Client: A tryptophan stands out in the first helix of my target, a YbaB/EbfC family DNA-binding protein from Pseudonocardiaceae. What does a binder need around it?

The target sequence: MTTDPDAMLAGWRQQIDQKMQQAQQLQDAAKAVQVSQTSRDGVVTVTVDHTGNLVGLDLADAVLRKRPAEISGEVLDTLRQAQSKLAERMRDVMQPVTGDDSDTLEAVVTGFRERFPEAENDTAPTCHPAPADDEDDEDGSWMDRRRGF

The starting 94-residue minibinder: PPFFTRQLKTSLRSLIRSFVSKFLASISSSSKDSSASSEAKEIISEAFAEILEEIEDELDKGDGDPHHIINVIQSEFEKFSPRIKPEIRKRVLS

The two are predicted to dock like this:
Amino acid sequence: MTTDPDAMLAGWRQQIDQKMQQAQQLQDAAKAVQVSQTSRDGVVTVTVDHTGNLVGLDLADAVLRKRPAEISGEVLDTLRQAQSKLAERMRDVMQPVTGDDSDTLEAVVTGFRERFPEAENDTAPTCHPAPADDEDDEDGSWMDRRRGF
Amino acid sequence: PPFFTRQLKTSLRSLIRSFVSKFLASISSSSKDSSASSEAKEIISEAFAEILEEIEDELDKGDGDPHHIINVIQSEFEKFSPRIKPEIRKRVLS
């Protein structure tokens, strides 16, 4: 009595069919995903869809007090932040579909992280220096960079 | 092209390779003739390598629709199944 090859091949086909059904369910769940991100000072809000495309841009009136280069940088920074959250957002919507199959979930999430890396280059670690290094310790002169979302 | 399809391709390749490995190990542990078992493993391994190569060619041509990918895999398997099953039966079940 040895292993039955027909049963082994049928088992393999069943595993492939199950992976296909899961992939379809994951794709359907992913298509509904959108991520909105607001800049630290609240002036720029960006929305991206499941492919990372920009589908929404909202600029508060305060944007008019900024220089064009500041606006452009803030929009691009906010966009990268929104895109960098896609992998986690995808994990959140896909996990109920994959159940115990964490390998499939991690493979998909990793693909999003490869396309939209976490914001190591975006999050300047600003726990130290103020932008200005003038001698004077300050007159409450400012703190413009690190405003909330 | 959606990133989702690329990850599905990777997952399917891994699944196919894992199945081939387990299948060959099962043949080795089940066979009463280690020489015939080694020959059967080589024949089966070559057939699956051909299947995998053809699946990869079709995946590279497609735009990554999961239904298309699974249909290609099933179609290639059905082309080679008659070739593989008799060799398995001869070498494993004898």

Consultant: That is target W12. All structures and outcomes here come from computation, not from an assay. Mutations are in the binder, and the residues they touch are the target's. Each candidate is compared with the baseline, the best design so far.

Client: What about S26W, I51F and P66L? The start has no reliable pose to read contacts from.

Consultant: Predicted binding is improved, making this the baseline. W26 meets M1 and M8, L66 meets A23 and Q27, and F51 finds no stable partner. Added hydrophobic surface may anchor the binder, though no mutation is isolated.

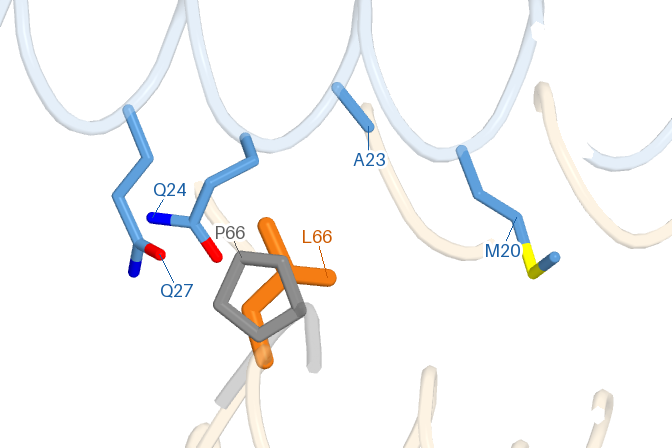
P66L near target A23 and Q27, with the old side chain gray, the new one orange and target residues blue. The close-ups each come from a single predicted structure, whose polar contacts are dashed; only those that persist from model to model count as bonds in the text.

Client: And S14K, H67F and F77L? S14 has no lasting contact, H67 grazes Q24, and F77 lies against R13 and I16.

Consultant: The set is expected to help and is kept. L77 retains both partners, while K14 and F67 have no consistent ones. Binder F19 gains M8 and L9, suggesting better seating.

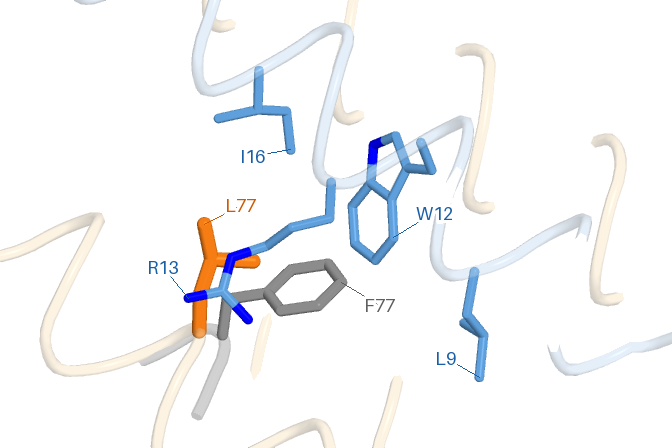
F77L beside target R13 and I16.

Client: How about F19Y, I88A and R89P? F19 covers M8, L9 and W12, I88 touches P5 and L9, and R89 has no regular partner.

Consultant: They are expected to hurt badly and are dropped. No reliable pose remains. A buried hydroxyl, lost bulk or a proline disrupting helix 3 could each be responsible.

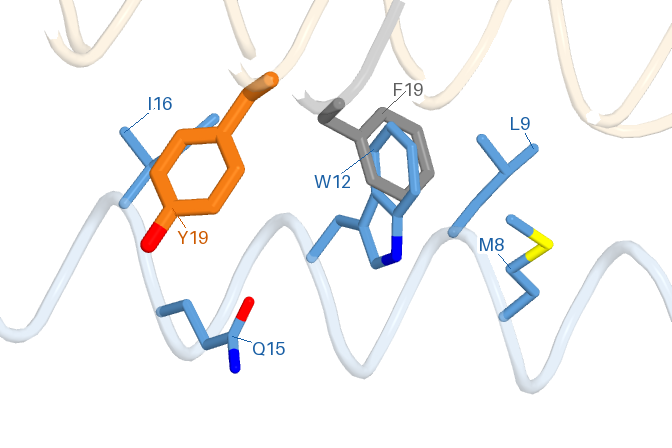
F19Y near target M8, L9 and W12.

Client: What of L77A alone? The leucine touches R13 and I16.

Consultant: It is expected to enhance affinity and joins the baseline. A77 keeps I16, while binder F51 reaches I16 and F80 reaches L9. A smaller side chain probably lets its neighbors settle closer.

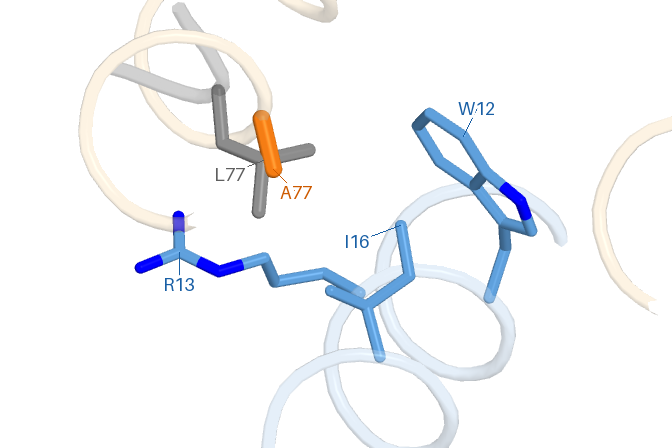
L77A beside target W12, R13 and I16.

Client: And L15I, where the leucine rests on Q15?

Consultant: Predicted binding is essentially unchanged, so L15 stays. Isoleucine adds K19, but binder A77 and F80 lose contacts, perhaps an even trade.

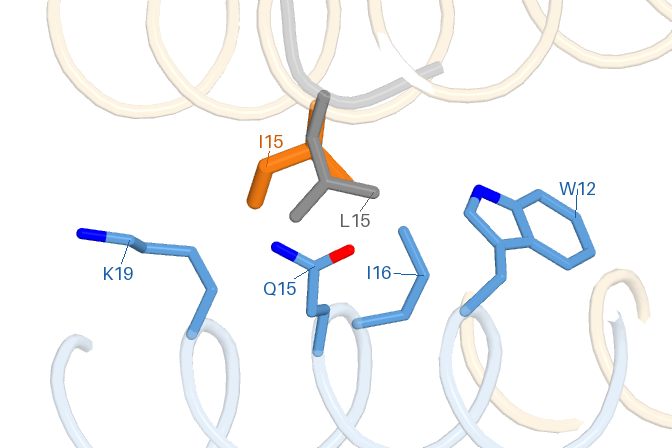
L15I near target Q15 and K19.

Client: What does Q7F do? The glutamine touches T104 and A107.

Consultant: This is expected to help, and it carries forward. F7 spans Q22, A23, L26 and T104. The ring likely suits this partly hydrophobic gap between target helices better than an amide.

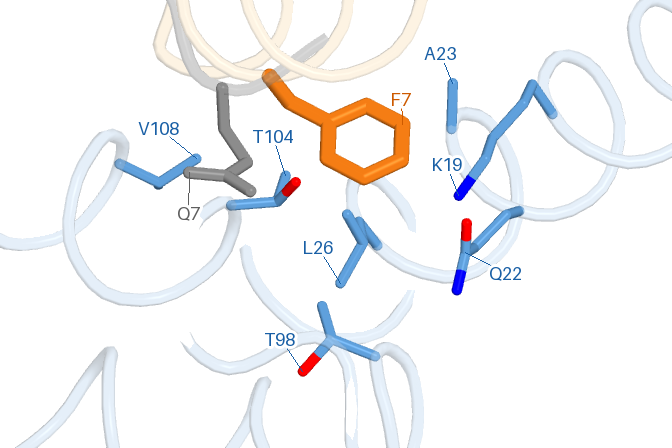
Q7F near target Q22, A23, L26 and T104, with the old binder laid onto the new pose.

Client: Consider F3M, F19V and A77G. F3 touches L26, Q27, A30, M94, V108 and F112; F19 touches M8, L9 and W12; A77 now touches W12.

Consultant: Predicted binding is sharply reduced, and the baseline stands. M3 keeps only F112, V19 only W12, and G77 nothing lasting. Lost packing is the likely cause, and glycine may also loosen the helix.

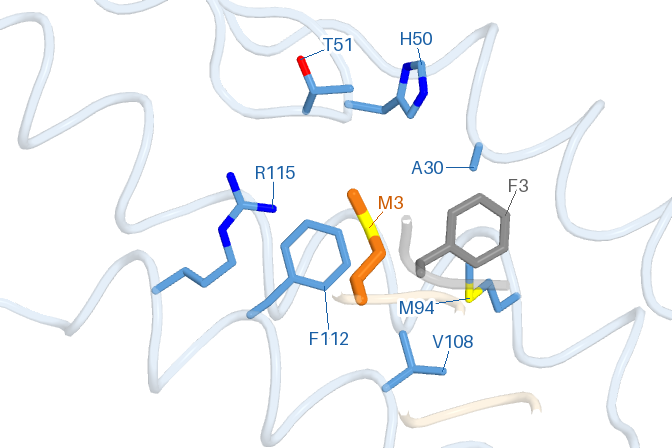
F3M near target A30, M94, V108 and F112.

Client: And F7Y, I70L and I88F? F7 sits among Q22, A23, L26 and T104, I70 on M20, and I88 on P5.

Consultant: The trio is expected to reduce affinity greatly and is discarded. Y7 hydrogen-bonds to Q22, and L70 and F88 keep their partners. However, binder F3 loses L26 and Q27, and L8 loses M20. The larger ring may displace helix 1, but the blame cannot be assigned.

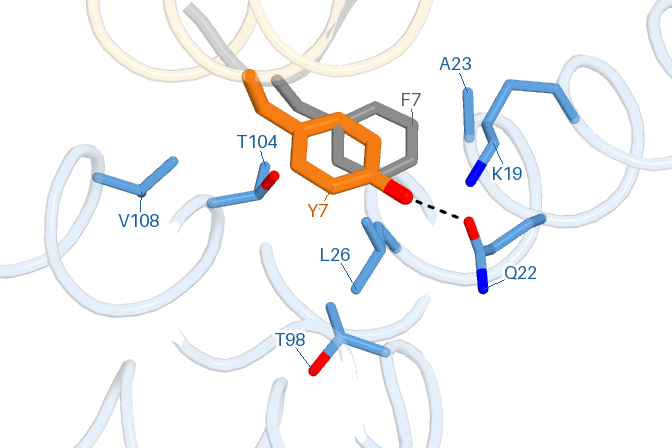
F7Y near target Q22, L26, T98 and V108.

Client: What about F4L? That ring only brushes Q27.

Consultant: Predicted binding is improved, so the baseline takes L4. It nestles against A23 and Q27, and binder L12 regains M20. Leucine probably fits this surface more snugly.

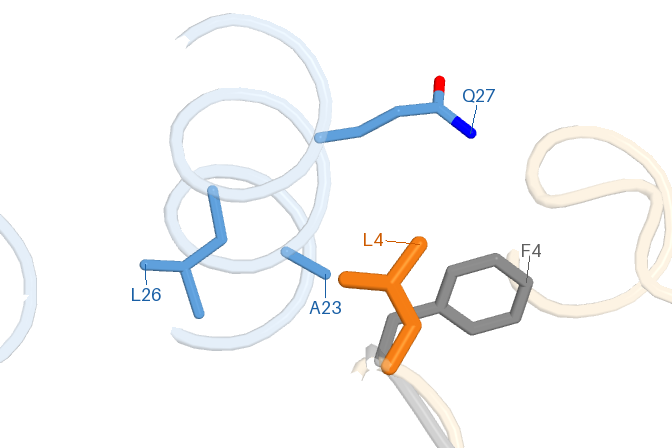
F4L beside target A23, L26 and Q27.

Client: And S11T, with the serine against K19?

Consultant: No real change is predicted, and S11 remains. Threonine adds a hydrogen bond to K19, possibly worth little where water competes for it.

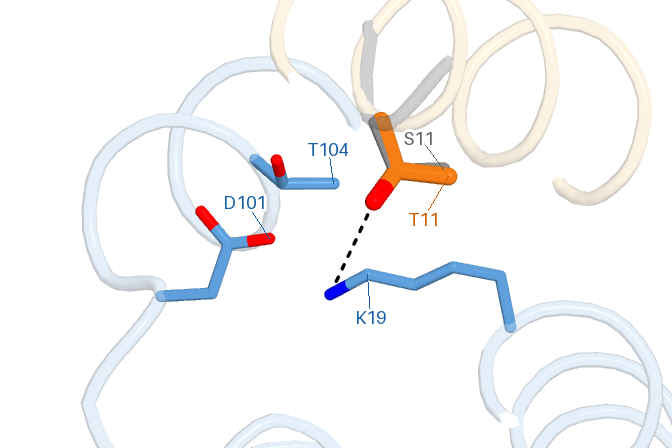
S11T beside target K19.

Client: Take T10R, L24F and K85R. T10 touches T104 and A107, L24 has no firm contact, and K85 pairs with D6 and touches L9.

Consultant: Predicted affinity holds level, so none is adopted. R10 adds a salt bridge to D103, R85 keeps the one to D6, and F24 stays unengaged. Binder R6 loses V108 and G111, which may offset any gain.

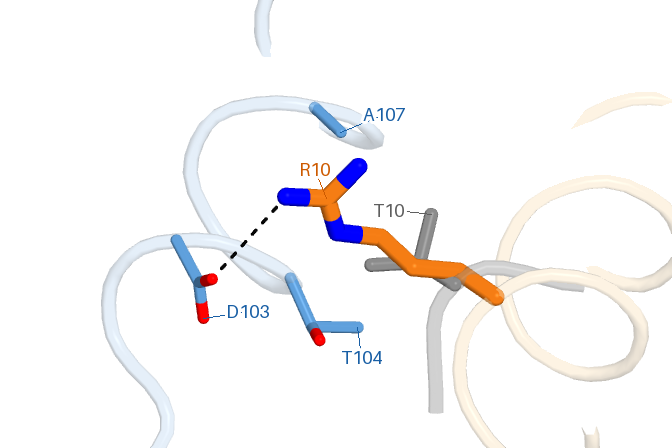
T10R near target D103, T104 and A107.

Client: What if S11T comes with F23V and F48L? S11 touches K19, F23 touches P5 and M8, and F48 touches W12.

Consultant: That is expected to hurt, and the baseline is retained. T11 and L48 keep their partners, but V23 loses P5, and binder F51 loses I16. Since S11T alone is neutral, suspicion falls on removing one or both rings.

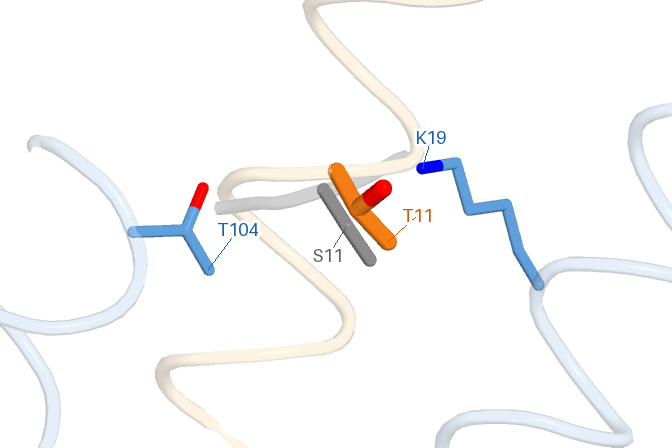
S11T near target K19 and T104.

Client: How does F3Y fare? F3 lies among L26, A30, M94, V108 and F112.

Consultant: Predicted binding is about the same, leaving F3 in place. Tyrosine hydrogen-bonds to H50 but gives up L26 and V108, apparently exchanging packing for a polar contact.

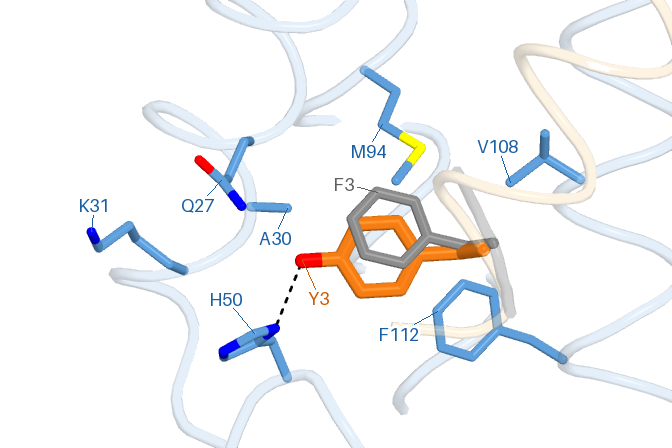
F3Y near target A30, H50, M94 and F112.

Client: And R6Q, F7L and E78R? R6 pairs with E114 and touches V108 and G111; F7 touches Q22, A23, L26 and T104; E78 pairs with R13.

Consultant: They are expected to hurt severely and are set aside. Q6 has no stable partner, L7 keeps only T104, and R78 scarcely reaches R13, whose charge it now shares. Broken salt bridges and lost packing probably both matter.

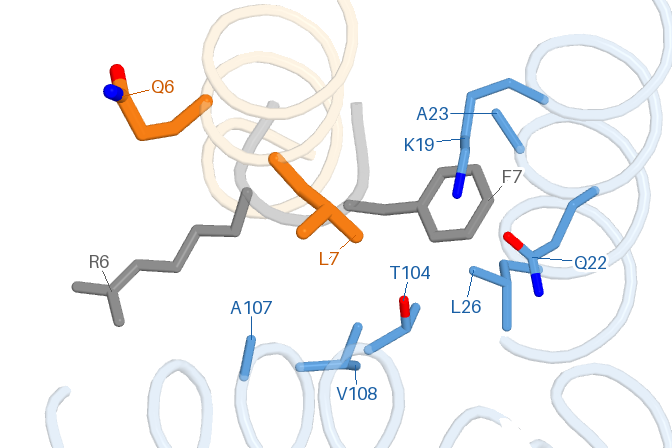
F7L and R6Q near target Q22, L26, T104 and V108.

Client: What about F23Y, F51Y and E78D? F23 touches P5 and M8, F51 touches W12 and I16, and E78 pairs with R13.

Consultant: Predicted binding hardly moves, so the baseline stays. Y23 adds L9, Y51 loses I16, and D78 keeps the salt bridge. Preserving the rings and the charge may be enough.

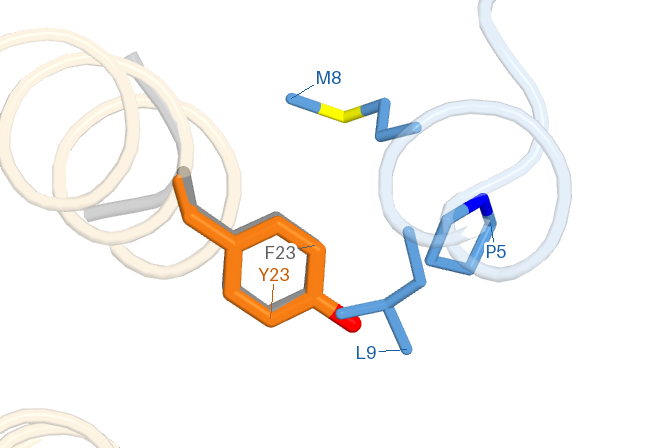
F23Y near target P5, M8 and L9.

Client: Which design is best overall?

Consultant: The F4L candidate, with a confidently modelled interface and far better predicted binding than the start. It carries F4L, Q7F, S14K, S26W, I51F, P66L, H67F and F77A.

Its sequence: PPFLTRFLKTSLRKLIRSFVSKFLAWISSSSKDSSASSEAKEIISEAFAEFLEEIEDELDKGDGDLFHIINVIQSEAEKFSPRIKPEIRKRVLS

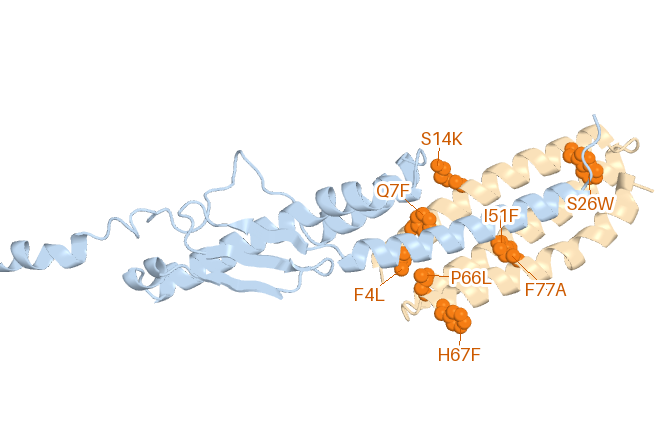
The final complex, target pale blue and binder pale orange, with side chains that differ from the start as orange spheres.

Client: So what does this target want?

Consultant: The predictions favor hydrophobic cover along its first helix. Binder F19, F48, F51 and F80 surround W12; F23 and W26 cover P5 and M8; and L8, L12, I70 and I73 gather on M20. Further along, an aromatic ring at binder position 3 and phenylalanine at 7 bridge target helices. Leucine suits positions 4 and 66, and alanine suits 77.

Complementary charges line the edges: binder R6, K14, E78 and K85 pair with target E114, D101, R13 and D6, respectively. Extra polar contacts bring no clear predicted gain.

The predictions argue against shrinking the rings at binder positions 3, 7, 19, 23 and 48, tyrosine at 7 or 19, reversing the charge at 78, and glycine or proline within helix 3. Those warnings all come from combined mutations, so each individual effect remains uncertain.